# Fitting a minibinder to the C-terminal domain of DnaA

A phenylalanine sits at the end of a helix, on a surface where greasy side chains lie among lysines and arginines. It belongs to our target, the chromosomal replication initiator DnaA C-terminal domain-containing protein from a Desulfobacteraceae bacterium.

The target sequence: MERRYQLEAMGYDFNTIVERISRIFKIAVKYILSPGKQPERVTARSVLAYWAVRELGISGTNIGKRLRISQSAVSRAVQRGEQLVSEHRLFLYDTRNA

The starting minibinder, 83 residues long: SEEARRRERVLGEVRRVTSNADAFARTPGPLERARALLSELLAVGDERFRGAGDSDDVRRDETRIAKAFAALLLLVRRLEASQ

Every structure here is computed, and every verdict on binding is a prediction rather than a measurement. Mutations are always in the binder, which faces the target mainly with helix 4. Each variant is compared with the baseline, the best design so far.

## 1. What does glutamate do at position 74?

L74->E is predicted to weaken binding sharply. This helix 4 leucine rests against the target's H88, and the variant has no reliable docking arrangement. A charge probably suits this spot less than a nonpolar side chain does.

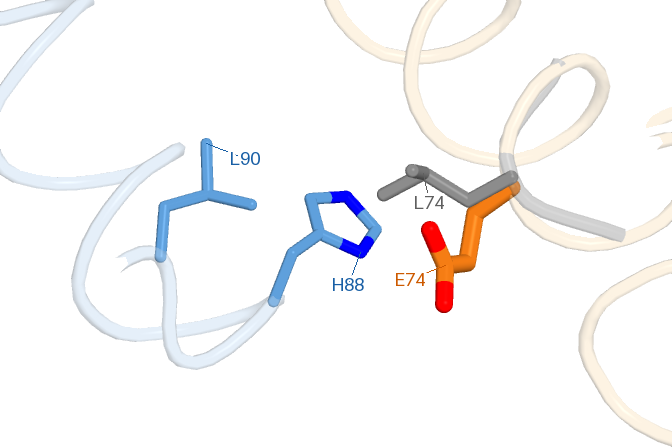
L74->E overlaid on the earlier pose near H88 and L90, with the old side chain gray, the new one orange and target residues blue. Each close-up shows one of several predicted models, with close polar atoms joined by dashes; the text goes by what most predictions agree on, which may be fewer bonds.

## 2. How does tyrosine fare at position 80?

For E80->Y, the predicted effect is strongly negative. The glutamate, late in helix 4, only grazes the target's K26, yet the variant cannot be placed with confidence. Charge attraction may matter even with so little contact.

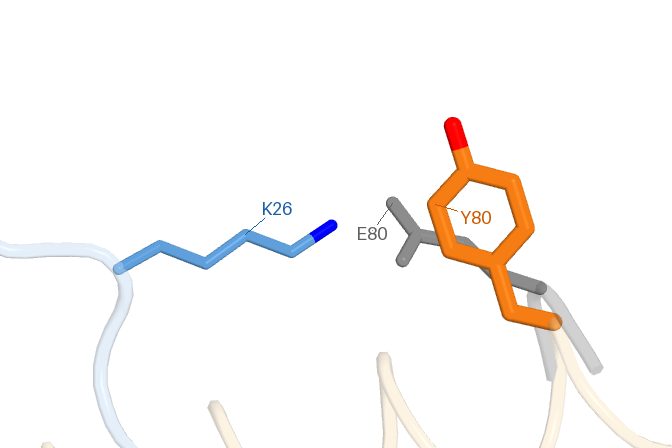
E80->Y overlaid on the earlier pose, beside the target's K26.

## 3. Can aspartate stand in for F49?

F49->D is predicted to weaken binding. The helix 3 ring lies against the target's K37, and with aspartate the binding mode becomes uncertain. Lysine has a long hydrocarbon stem, which a ring presumably covers better than a short acid can.

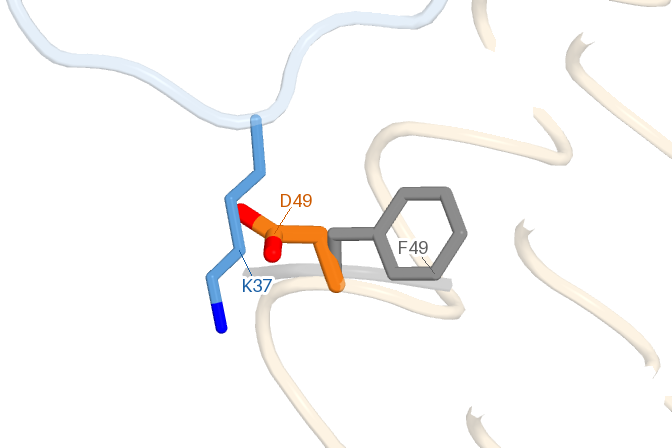
F49->D with the target's K37.

## 4. What happens with threonine at position 54?

D54->T has a large negative predicted effect. This loop aspartate forms a salt bridge with the target's R76. Neutral threonine cannot, which may be why no dependable complex emerges.

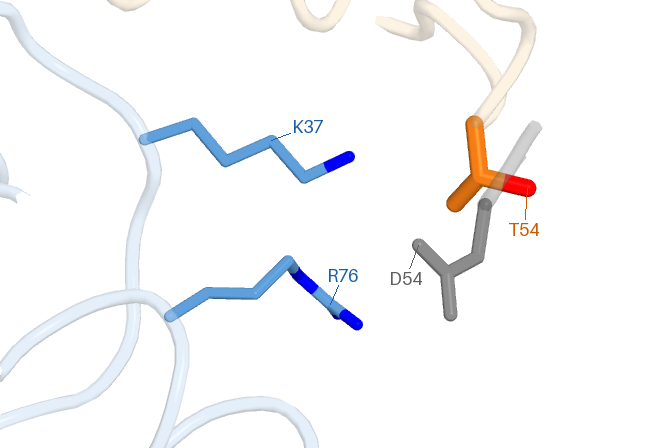
D54->T with the target's K37 and R76.

## 5. Does leucine suit position 59?

R59->L is predicted to strengthen binding. The helix 4 arginine presses against the target's R76, putting like charges together. Leucine keeps the contact and likely relieves the repulsion, while the binder's D54 and E62 gain salt bridges to the target's K37. This becomes the baseline.

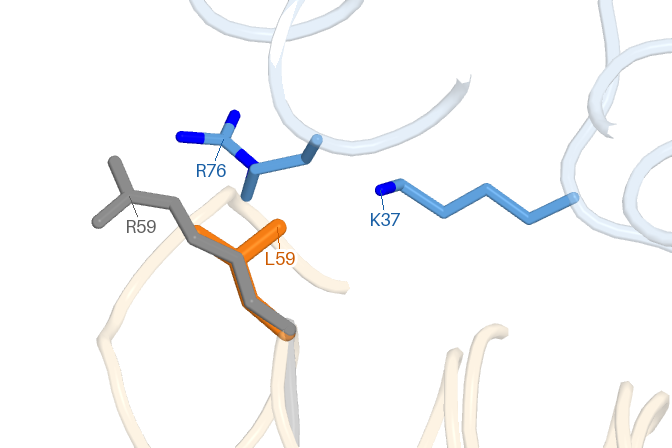
R59->L with the target's K37 and R76.

## 6. What does aspartate do at position 63?

The predicted effect of T63->D is positive. On helix 4, threonine's hydrogen bond to the target's R80 gives way to a salt bridge, so complementary charge is the likely benefit. The mutation is carried forward with L59.

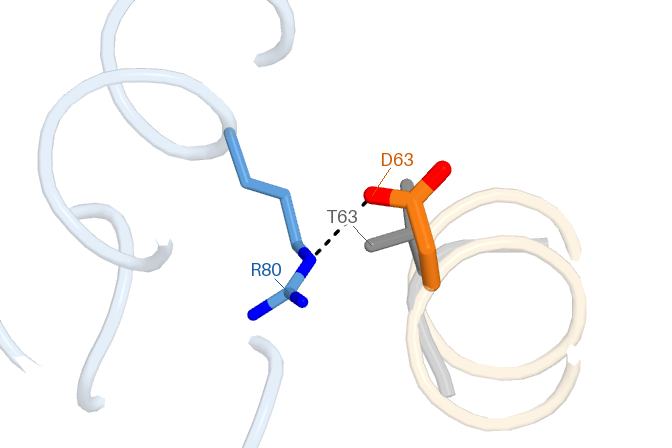
T63->D with the target's R80.

## 7. How do leucine at 69 and isoleucine at 71 combine?

Together, F69->L and A71->I are predicted to weaken binding greatly, leaving no trustworthy pose. In mid-helix 4, F69 covers the target's P39, E40 and T43, while A71 merely brushes its H88. Lost ring surface or added bulk could be responsible; the pair cannot tell us which.

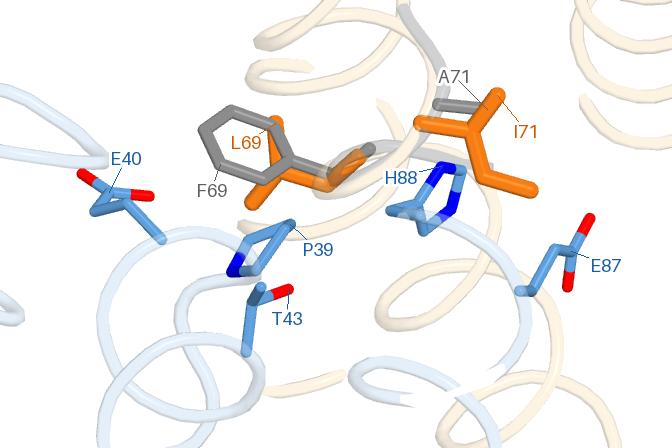
F69->L and A71->I overlaid on the earlier pose, near the target's P39, E40, T43 and H88.

## 8. What if the charge at position 62 is reversed?

E62->K is predicted to weaken binding severely. The helix 4 glutamate pairs with the target's K37 and leans on its V42. With lysine the docking is unresolved, plausibly because the salt bridge is lost and positive charges now face each other.

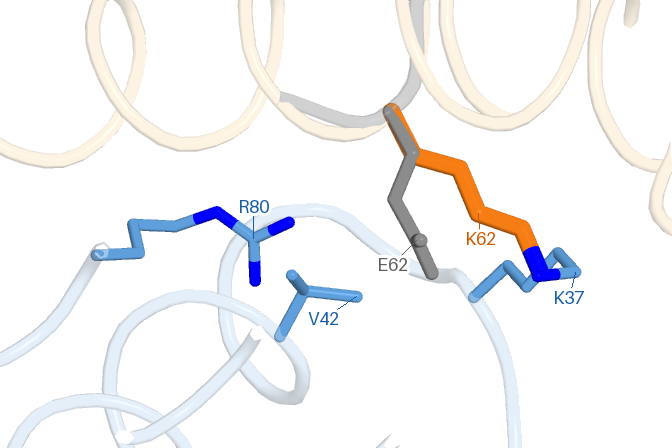
E62->K overlaid on the earlier pose, among the target's K37, V42 and R80.

## 9. How does serine fare at position 67?

With K67->S, the predicted effect is heavily negative. The helix 4 lysine hydrogen-bonds to the target's Q83, whereas serine bonds to its E87, and the binder's E62 loses touch with the target's V42. Reaching Q83 may take a long side chain.

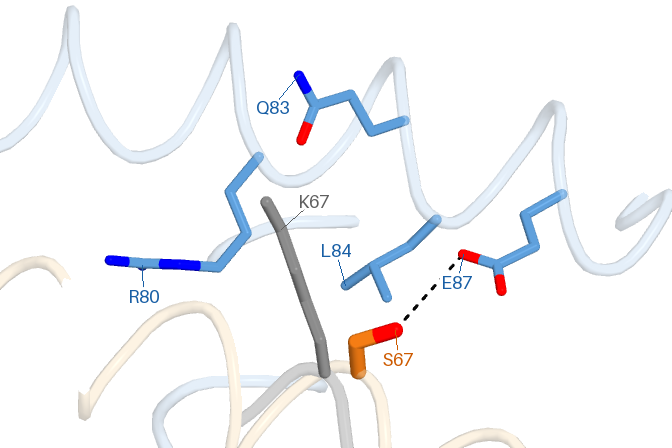
K67->S with the target's R80, Q83, L84 and E87.

## 10. Does branching matter at position 59?

L59->I leaves predicted binding about the same. Both side chains sit against the target's R76, and the binder's K67 picks up contact with the target's R80. Either nonpolar shape seems acceptable, and leucine stays.

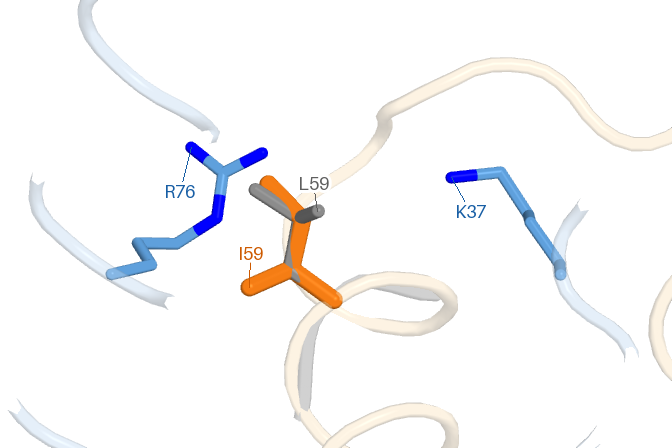
L59->I with the target's K37 and R76.

## 11. What about lysine at 62 with serine at 71?

Combining E62->K and A71->S is predicted to weaken binding substantially, with no credible pose. A71 hardly meets the target's H88, while E62 holds the salt bridge to its K37. The charge reversal does similar damage alone, so serine's contribution is unknown.

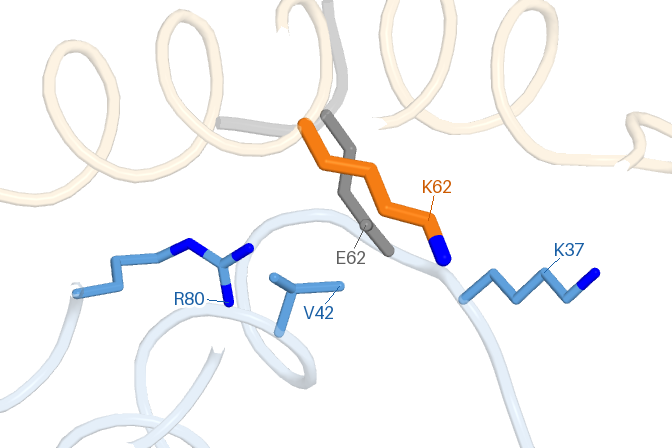
E62->K with the target's K37, V42 and R80.

## 12. How do arginine at 67 and tryptophan at 69 combine?

K67->R with F69->W is predicted to strengthen binding. Arginine keeps the hydrogen bond to the target's Q83, although it sits near the like-charged R80. Tryptophan retains the target's P39, E40 and T43 and extends to F25 and I27. Elsewhere, the binder's G53 backbone bonds to the target's K37, and the binder's R77 bonds to the target backbone at R23 and I24.

Broader nonpolar coverage is a plausible explanation, but neither mutation is tested alone. Both enter the baseline.

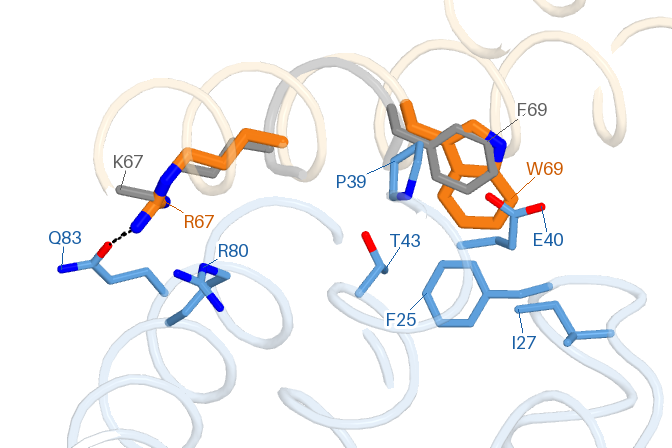
F69->W and K67->R with the target's F25, I27, P39, E40, T43, R80 and Q83.

## 13. What does phenylalanine do at position 70?

A70->F carries a large negative predicted effect. The helix 4 alanine lightly touches the target's F25, T43, L84 and H88; the ring engages them fully and reaches L90. The binder's R67 also gains a salt bridge to the target's E87.

However, the binder's W69 loses the target's I27, and its L73 loses F25. The extra bulk seems to wedge neighboring contacts apart.

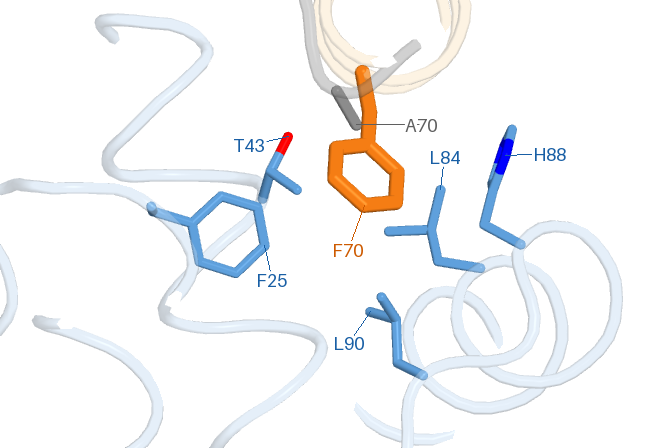
A70->F among the target's F25, T43, L84, H88 and L90.

## 14. What about asparagine at 63 with lysine at 70?

D63->N plus A70->K is predicted to weaken binding markedly, and the complex has no convincing arrangement. Asparagine lacks the charge for a salt bridge with the target's R80, while lysine brings bulk and charge toward its F25 and L84. Either or both could be to blame.

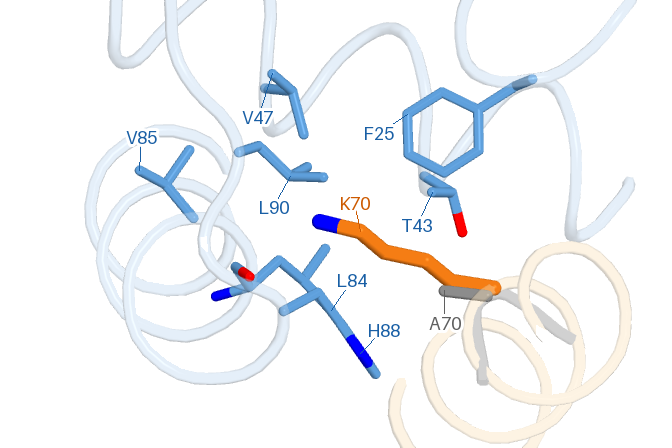
A70->K overlaid on the earlier pose, near the target's F25, T43, L84 and H88.

## 15. How does glutamine fare at position 35?

The predicted effect of R35->Q is negative. Neither side chain at this helix 3 position makes lasting contact with the target, so the contacts do not explain the result.

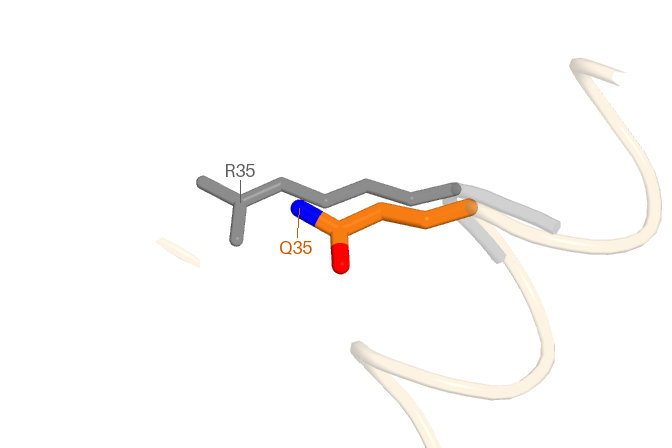
R35->Q, with no target residue close enough to draw.

## 16. Can lysine stand in for R77?

R77->K makes little difference to predicted binding. From helix 4, both residues hydrogen-bond to the target backbone at R23 and I24 and lie against K26. Lysine also nestles against I24, while the binder's W69 loses the target's I27. Either long donor appears to serve, and arginine remains.

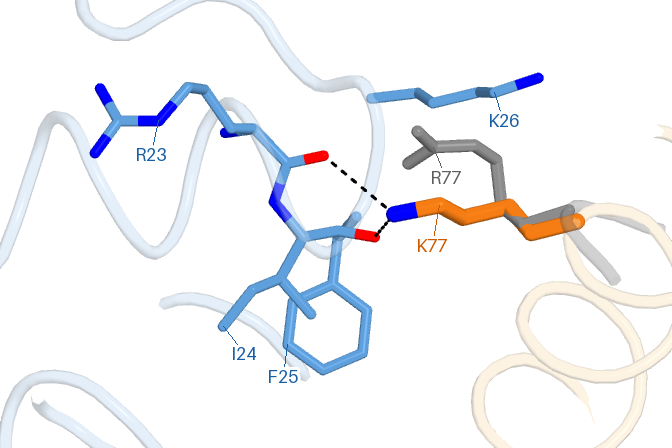
R77->K with the target's R23, I24, F25 and K26.

## 17. What happens with proline at position 74?

L74->P is predicted to weaken binding drastically. Leucine now contacts the target's F25 and H88, but proline only skims H88. The binder's W69 and L73 lose the target's I27 and F25, while its D54 and L59 find new partners in the target's S70, S72 and A73. Proline probably distorts helix 4 as well as removing nonpolar surface.

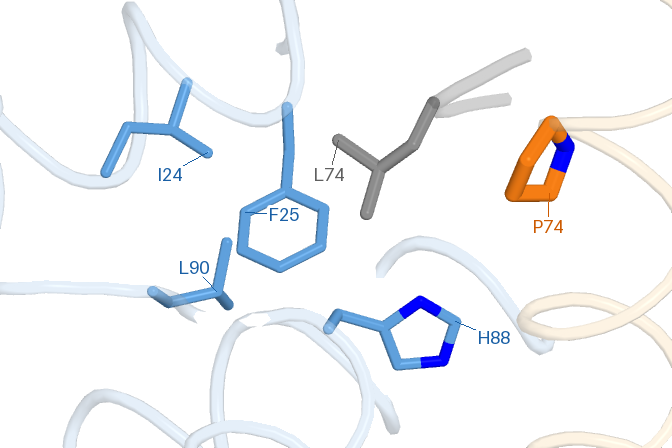
L74->P with the target's I24, F25, H88 and L90.

## 18. Does tyrosine suit position 62?

For E62->Y, the predicted effect is strongly negative, and the binder's placement is uncertain. Like lysine, tyrosine cannot replace glutamate's salt bridge to the target's K37, which suggests that the acid itself matters.

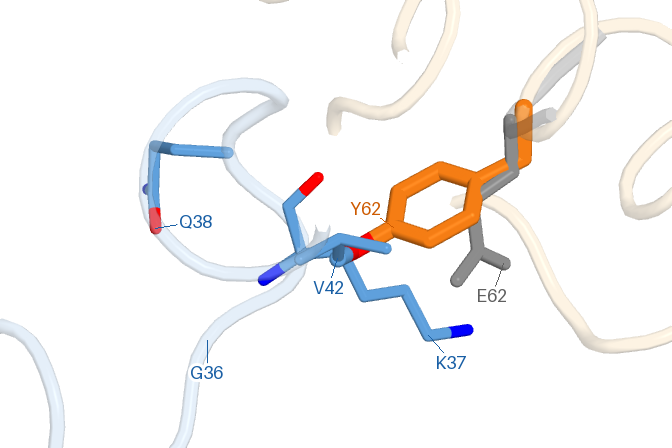
E62->Y with the target's G36, K37, Q38 and V42.

## What does this target want from a binder?

The best design is variant 12, carrying R59->L, T63->D, K67->R and F69->W. It is predicted to bind far more strongly than the start, with a confidently modelled interface.

Its sequence: SEEARRRERVLGEVRRVTSNADAFARTPGPLERARALLSELLAVGDERFRGAGDSDDVLRDEDRIARAWAALLLLVRRLEASQ

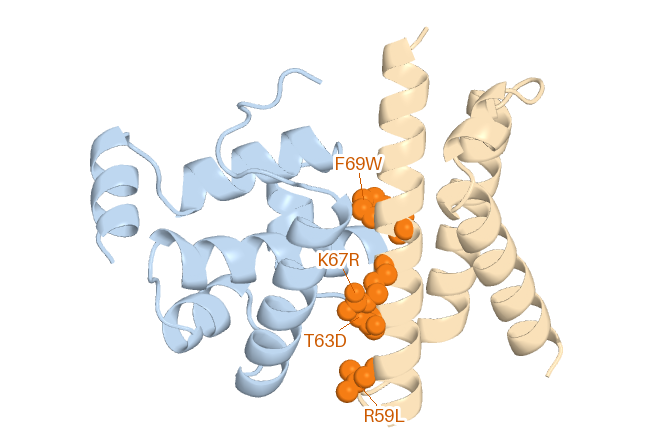
The final complex, with the target pale blue, the binder pale orange and side chains that differ from the start as orange spheres.

The predictions favor a nonpolar center on helix 4. A large aromatic at binder position 69 spans the target's F25, I27, P39, E40 and T43, and leucine at 74 covers its F25 and H88. Between them, position 70 does best as a small alanine.

Around that center, they favor acids facing the target's positive charges: binder positions 54 and 62 for K37, 63 for R80, and 80 for K26. Leucine or isoleucine at 59 suits the target's R76, and a ring at 49 suits its K37. Long hydrogen-bond donors at 67 and 77 reach the target's Q83 and its backbone at R23 and I24.

The predictions disfavor removing those acids, placing arginine at 59, shortening 67, crowding 70, or putting glutamate or proline at 74. They also favor keeping the binder's R35, although it has no steady partner on the target.